# Fitting a minibinder to a bacterial Fido domain

The binding site on this bacterial Fido domain-containing protein mixes hydrophobic helix faces with arginines and exposed backbone. A binder must cover the nonpolar surface while giving buried polar groups partners to replace the water they lose.

Target sequence: MWKWAGEYRTTERNIGVAPYQIPVKLKTLFDDVKFWMENHTFPNLEIAVRLHHRLVLIHPFPNGNGRISRLMADLLMQQLGEPRLYWGDASLNDITDLRKKYIDALHPADSGDYTELIKFVTT

Starting 86-residue minibinder: QPPSESFKRALLAILDPDDDDDEDAAGTEEEQRLAFNPNVVVKEMSVAEAEMVIEKLKEKMSPEVREIMSGMLEILEAMLARKKAQ

Predicted complex (target, then binder):
Amino acid sequence: MWKWAGEYRTTERNIGVAPYQIPVKLKTLFDDVKFWMENHTFPNLEIAVRLHHRLVLIHPFPNGNGRISRLMADLLMQQLGEPRLYWGDASLNDITDLRKKYIDALHPADSGDYTELIKFVTT
Amino acid sequence: QPPSESFKRALLAILDPDDDDDEDAAGTEEEQRLAFNPNVVVKEMSVAEAEMVIEKLKEKMSPEVREIMSGMLEILEAMLARKKAQ
Repeated sequence: MWKWAGEYRTTERNIGVAPYQIPVKLKTLFDDVKFWMENHTFPNLEIAVRLHHRLVLIHPFPNGNGRISRLMADLLMQQLGEPRLYWGDASLNDITDLRKKYIDALHPADSGDYTELIKFVTT
Repeated sequence: QPPSESFKRALLAILDPDDDDDEDAAGTEEEQRLAFNPNVVVKEMSVAEAEMVIEKLKEKMSPEVREIMSGMLEILEAMLARKKAQ
């Protein structure tokens, strides 16, 4: 079993709701974000991180979901007047290491623990 | 005033990746880094650049998808309105 099975799927690529669920999941997400902002349910940083992660989970586009999800979080922080996010350790110049750390930070958020992802975007 | 070359390069890397088999490896290393860290695009984004982001995102969406993604478009339109009011 085999090198052609070497098309490993990352959690990012393997995460995605069934296509018929995308409309309701996105509506719920954006309603939640509006509610969190209006009611101050979470700190603004956490709201942006949750928006990003939920978009990654929903996987609404054919490709570029991670890139667009990070862009949306940055735009939300800008709208909220908050400091910018960092999507990786600035001391790492290797994009492969950066991506690995990002994916490792995403895994705990899948079960509702955003601690590592928040740490990742603030360091 | 026209968008900067750095902004255009970053936006294309985020919204129109190359047609490569592996989207994670799309573009040059610099383009990949810019796409991974889009804060360069957002942090100093002008009104013209914000309009370009919104226009490009709408181009990726069919009318059906655009309805679904209306919440995302509302967030972006609010940001554009704030920049226009400056």

All structures and outcomes here are computed predictions, not laboratory measurements. Each round applies a set of swaps to the parent sequence, the best design so far.

## Round 1: D18G and I68G

Binder Asp18, in a loop, has no lasting contact, while Ile68 in helix 4 rests against target Ile22, Pro23 and Leu26. The pair of swaps brings a predicted gain in affinity and is carried forward.

Both glycines only graze the target, but binder Lys60 now meets target Trp2, and binder Ser62 pairs backbones with target Gly6. Removing bulk may let this neighboring stretch settle closer, although neither swap is tested alone.

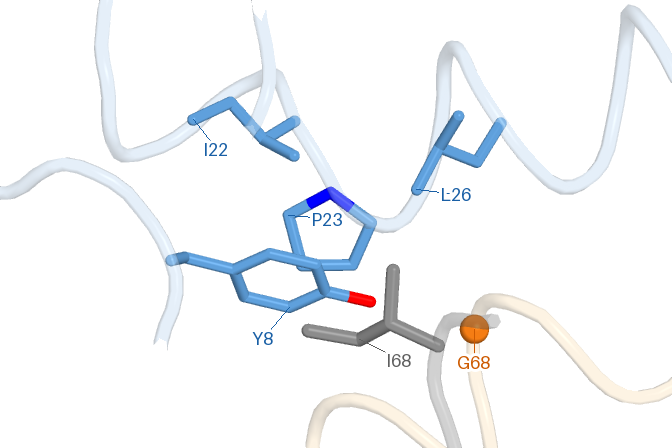
I68G with target Tyr8, Ile22, Pro23 and Leu26; the old side chain is gray, the new residue orange and the target blue. Here and below, any dashes link polar atoms that lie close in one sampled model; the discussion ignores those that don't recur across predictions.

## Round 2: P17E and K43D

In the binder's loops, Pro17 touches target Lys3 and Arg67, and Lys43 sits near the like charge of target Arg84. Carrying these swaps, the binder is predicted to be weaker than the parent sequence, which stays.

Asp43 forms a salt bridge with target Arg84, but Glu17 merely brushes target Met1. Losing proline's packing and rigidity may outweigh the improved charge pairing.

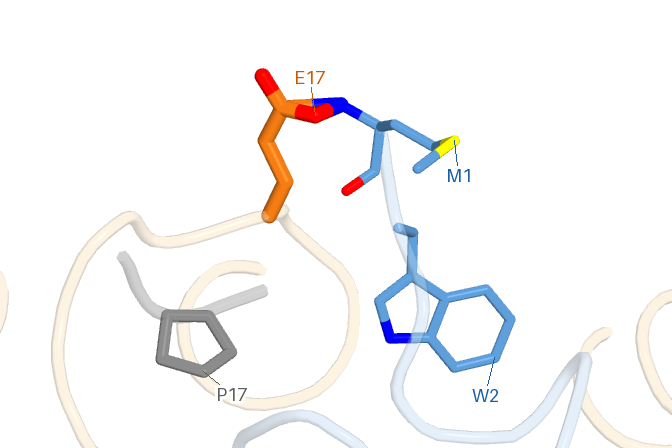
P17E near target Met1 and Trp2, with the old binder overlaid on the new pose.

## Round 3: D24N and G71N

Binder loop residue Asp24 pairs with target Arg70 and touches Arg99; Gly71 in helix 4 skims target Phe30 and Lys34. Under these swaps, predicted affinity goes down, and both are dropped.

Asn71 gains a hydrogen bond to target Asp31, but neutral Asn24 gives up the salt bridge, and binder Glu23 loses bonds to target Gly66 and Arg67. A loosened acidic loop is a plausible cause.

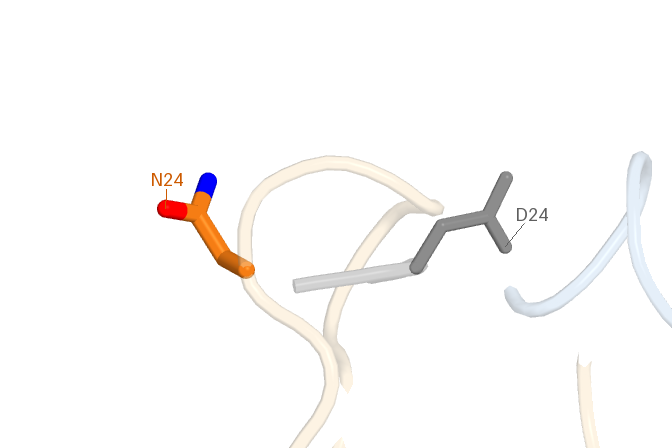
D24N, with the old binder overlaid on the new pose and no target residue near enough to draw.

## Round 4: I75V and K83E

On binder helix 4, Ile75 leans on target Lys34, and Lys83 just reaches target Gln78. The variant is predicted to perform far worse than the parent sequence and is discarded.

Val75 only grazes target Leu76, and Glu83 has no stable partner. The helix end may lose support, though such modest contact changes do not explain the size of the drop.

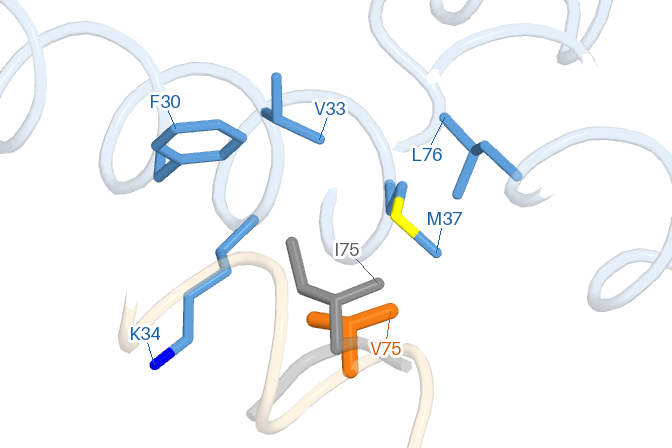
I75V among target Phe30, Val33, Lys34, Met37 and Leu76.

## Round 5: K60I and L80T

Binder Lys60 in helix 3 lies against target Trp2 and Trp4 and pairs backbones with Gly6; Leu80 in helix 4 makes no lasting contact. The prediction is no real difference in affinity, so the parent sequence stays.

Ile60 touches both tryptophans and target Ala5, while Thr80 remains unengaged. In this pose, isoleucine can apparently stand in for lysine's hydrocarbon stem.

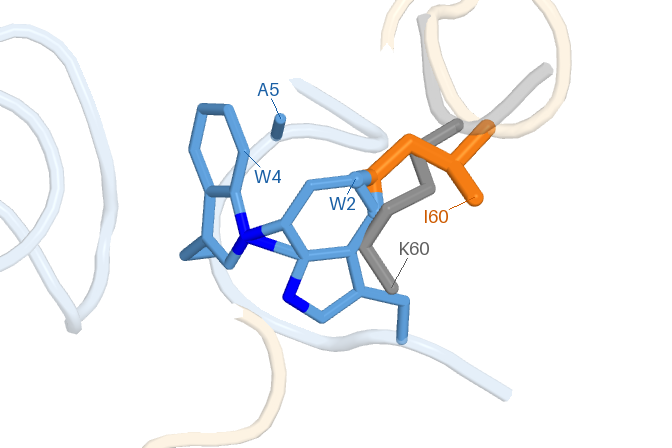
K60I beside target Trp2, Trp4 and Ala5.

## Round 6: E64F and E74W

In binder helix 4, Glu64 touches target Tyr8 near the like charge of Glu7, and Glu74 forms a salt bridge with target Lys34. The modelled variant is no different a binder from the parent sequence and is not kept.

Phe64 meets target Pro23, and Trp74 covers target Phe30, Lys34 and Met37. The added packing may simply offset losses, including the backbone bond to target Gly6.

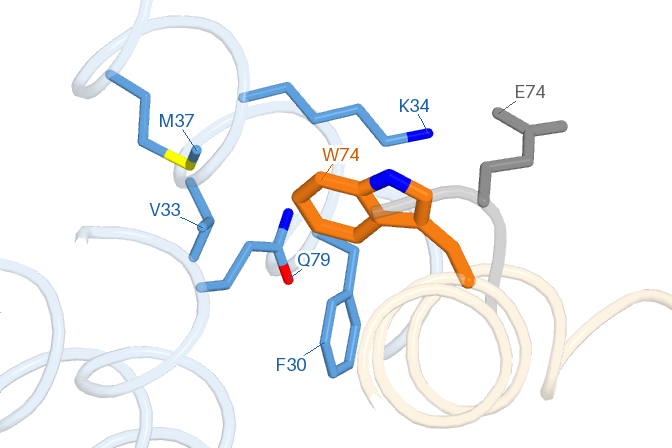
E74W with target Phe30, Val33, Lys34, Met37 and Gln79.

## Round 7: E23L and V65W

Binder loop residue Glu23 hydrogen-bonds to the backbone of target Gly64, Asn65 and Gly66; Val65 in helix 4 contacts target Glu7, Tyr8 and Phe61. Computed affinity goes down, and the parent sequence stands.

Trp65 keeps valine's partners and adds a backbone bond to target Tyr8. Leu23 packs against target Val56 and His59, but its side chain cannot accept hydrogen bonds. That pocket of target backbone probably suits a carboxylate better.

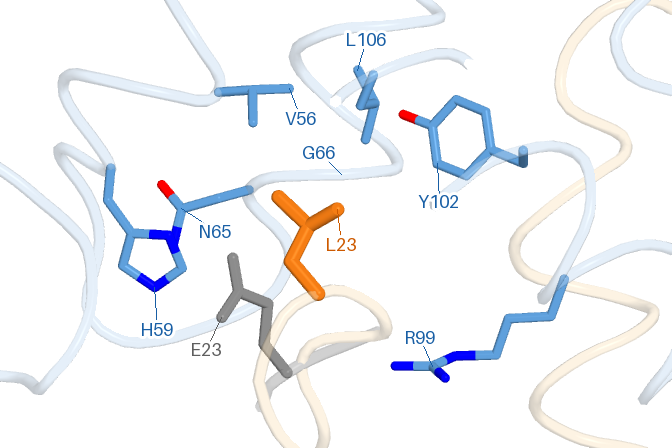
E23L with target Val56, His59, Asn65 and Gly66, the old binder overlaid on the new pose.

## Round 8: L15R and E74D

Binder Leu15 in helix 1 lightly touches target Trp4, Ile68 and Leu71, while Glu74 pairs with target Lys34. The variant is expected to bind about as tightly as the parent sequence, which is retained.

Arg15 stays at the fringe, near target Trp2 and Arg67, and the shorter Asp74 loses the salt bridge. As in round 6, that bridge appears dispensable, although a new one between binder Asp20 and target Arg13 may compensate.

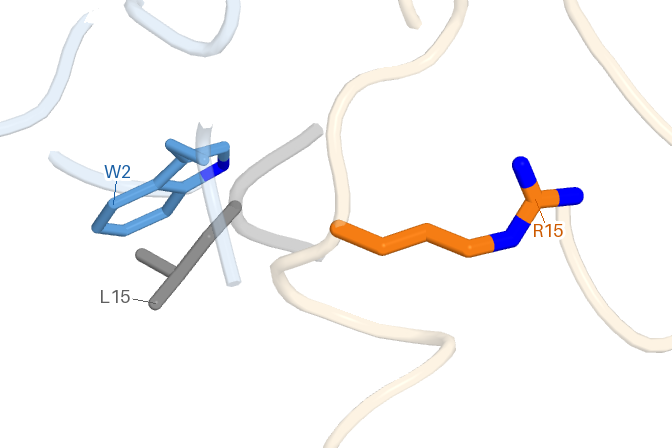
L15R near target Trp2, with the old binder overlaid on the new pose.

## Round 9: D16L and V41N

Both positions lie in binder loops: Asp16 contacts target Trp2 and Lys3, and Val41 has no regular partner. The variant is predicted to perform better and becomes the parent sequence.

The pose shifts. Leu16 bonds through its backbone to target Arg67, and Asn41 brushes target Gln78 and Arg84, which gain backbone bonds from binder Val40 and Asn39, respectively. The benefit may come from repositioned backbone more than from either side chain's contacts.

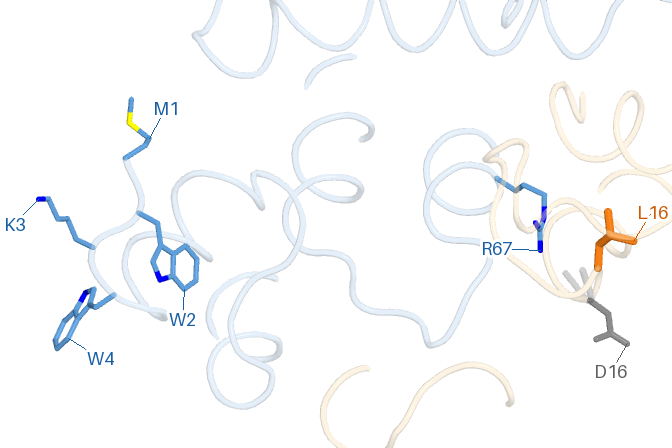
D16L with target Met1, Trp2, Lys3, Trp4 and Arg67.

## Round 10: E29W, N41D and K60M

Binder Glu29 in helix 2 grazes target Ile95, and Asn41 borders target Gln78 and Arg84. Lys60 now rests on target Phe61, Pro62 and Ile68 and hydrogen-bonds to Asn63. These swaps bring a predicted loss in affinity and are dropped.

Trp29 packs against target Ile95 and Asp41 against target Arg84, but the pose moves, and Met60 lies by target Trp2 and Trp4. Lysine's polar tip may help hold this parent's pose, a role it lacks in round 5.

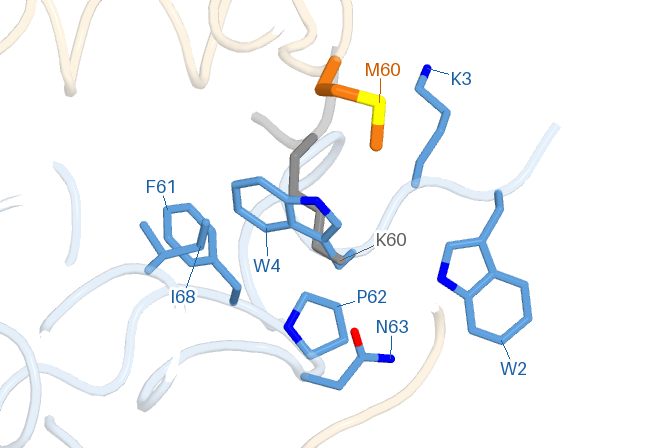
K60M with target Trp2, Trp4, Phe61, Pro62, Asn63 and Ile68.

## Round 11: A35Y, M69Y and M79Q

Binder Ala35 in helix 2 skims target Arg67. In helix 4, Met69 contacts target Leu26, Phe30 and Met72, and Met79 touches target Gln79. Carrying the swaps, the binder is predicted to be weaker, so the parent sequence stays.

Tyr35 leans on target Arg67, while Tyr69 and the new Gln79 bond to the backbone of target Pro60 and Leu75, respectively. However, Tyr69 leaves target Phe30 and Met72, a nonpolar patch that flexible methionine may fit better.

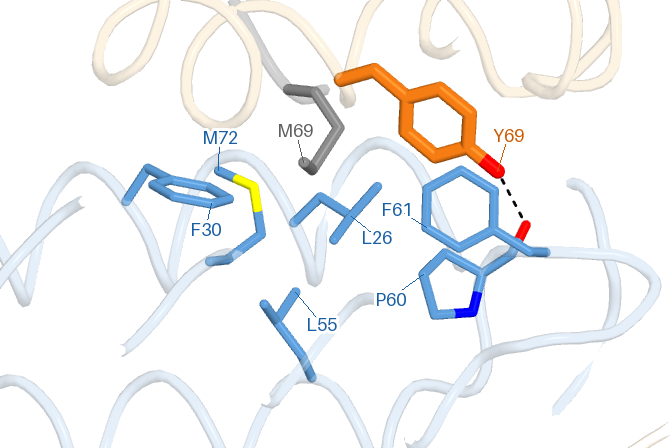
M69Y among target Leu26, Phe30, Leu55, Pro60, Phe61 and Met72.

## Round 12: L34E, M72W and M79L

Binder Leu34 in helix 2 has no stable target contact. Binder Met72 meets target Phe30 and Met72, and binder Met79 touches target Gln79. Predicted affinity falls sharply, and none of the swaps is kept.

Glu34 remains unengaged, Trp72 adds target Leu75, and Leu79 adds target Met37 and Leu80. Yet the pose shifts, and binder Ala13 lets go of target Arg67. The bulky indole may gain local packing at the expense of distant contacts.

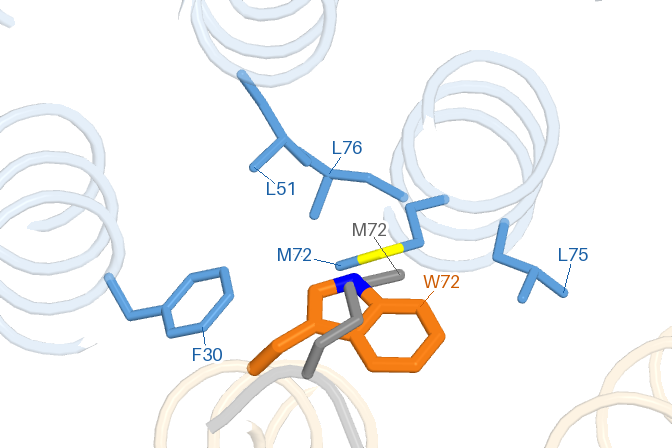
M72W with target Phe30, Leu51, Met72, Leu75 and Leu76.

## Round 13: G18Q and D19Q

In the binder's acidic loop, Gly18 bonds through its backbone to target Arg67, while Asp19 touches target Asn63 and bonds to the Gly64 backbone. The variant is expected to bind less tightly than the parent sequence and is set aside.

Gln18 also hydrogen-bonds to target Arg67, but Gln19 only brushes target Asn63, and the pose changes. The loop may depend on glycine's flexibility, aspartate's hydrogen bond or both.

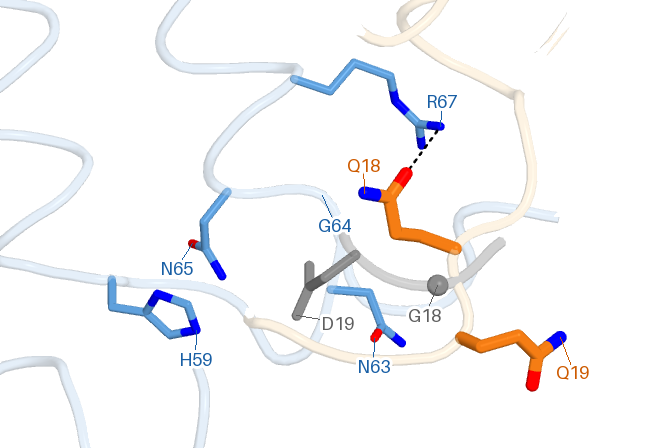
G18Q and D19Q with target His59, Asn63, Gly64, Asn65 and Arg67.

## Round 14: R33H and G68N

Binder Arg33 in helix 2 lies against target Ile95, and Gly68 skims target Pro23, Leu26, Lys27 and Phe30. The modelled variant performs worse, leaving the parent sequence in place.

His33 bonds to the backbone of target Asn93 and Ile95. Asn68 meets target Pro23, while binder Val65 loses target Leu26. Together with round 1, this suggests that position 68 does best with minimal bulk.

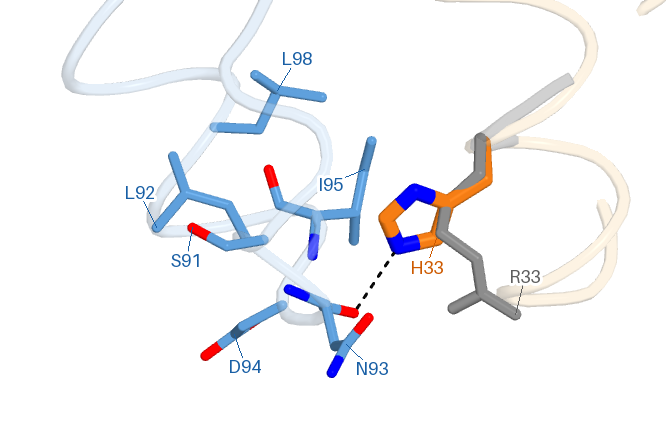
R33H beside target Asn93, Asp94, Ile95 and Leu98.

## Round 15: N41T and E74Y

Binder Asn41 lightly contacts target Gln78 and Arg84, and Glu74 pairs with target Lys34. The prediction is a large loss in affinity, and both swaps are discarded.

Thr41 just reaches target Gln78, and Tyr74 grazes target Lys34. Binder Asn39 loses its backbone bond to target Arg84, and binder Lys60 leaves target Phe61. Earlier tolerance at position 74 points toward branched threonine disturbing the loop, but those comparisons use a different parent sequence.

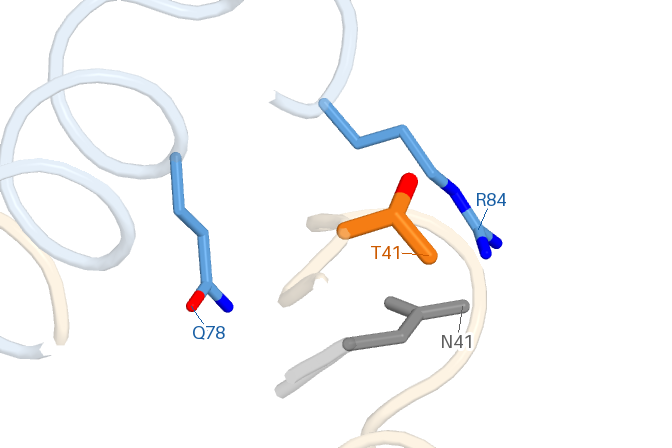
N41T with target Gln78 and Arg84.

## Round 16: A13I, N37H and A50F

Binder Ala13 in helix 1 touches target Arg67 and bonds to it through the backbone. Loop residue Asn37 contacts target Trp87 and the Gly88 backbone, while Ala50 in helix 3 has no target partner. Carrying these swaps, the binder is predicted to be stronger than the parent sequence, and all are kept.

Ile13 retains target Arg67 and reaches Ile68 and Leu71. His37 moves to target Leu98, binder Pro38 gains target Asp74 and Trp87, and Phe50 remains unengaged. Fuller hydrophobic packing is a likely contributor, though no swap is isolated. Binder Asn39 again loses its backbone bond to target Arg84, so that loss alone is a poor explanation for earlier setbacks.

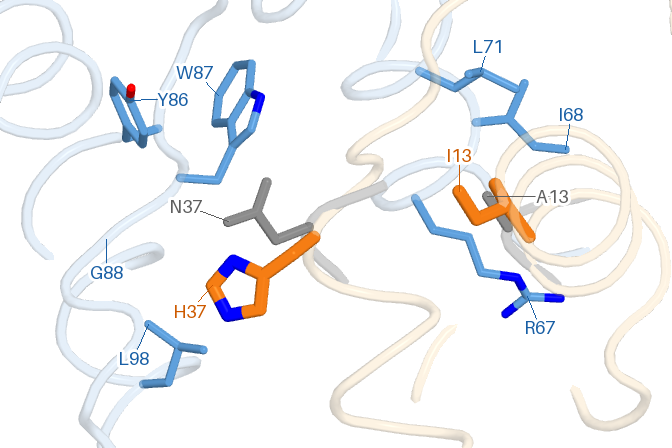
A13I and N37H with target Arg67, Ile68, Leu71, Trp87, Gly88 and Leu98.

## The design with A13I, D16L, D18G, N37H, V41N, A50F and I68G

The round 16 variant is the best overall, ranking far above the start with a confidently predicted interface.

Final sequence: QPPSESFKRALLIILLPGDDDDEDAAGTEEEQRLAFHPNVNVKEMSVAEFEMVIEKLKEKMSPEVREGMSGMLEILEAMLARKKAQ

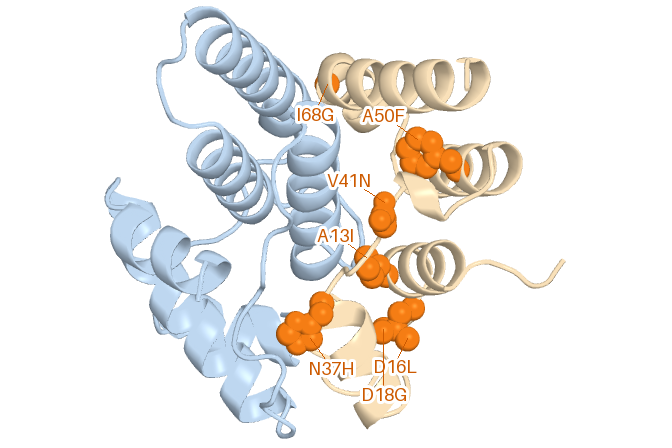
The final complex, with the target pale blue, the binder pale orange and side chains that differ from the start as orange spheres.

Because the swaps come in groups, preferences at single positions remain inferences. The predictions favor hydrophobic anchors: binder Ile13 and Pro38 around target Leu71, and the aromatic binder Phe36, never varied, among target Arg70, Trp87, Leu98 and Tyr102. On helix 4, they favor flexible methionines at 69 and 72 against target Phe30 and Met72, nonpolar Ile75, Leu76 and Met79 toward target Leu75 and Gln79, and glycine at binder position 68.

Around these anchors, the predictions favor binder backbone placed to hydrogen-bond with target Arg67 and Gln78, glycine at 18, asparagine at 41, and a lysine at 60 that reaches target Asn63. They disfavor large aromatics at binder positions 69 and 72, a shorter side chain at 75, and removal of the loop carboxylates at 19, 23 and 24. A new salt bridge or extra packing is worth adding only if it outweighs the contacts it displaces.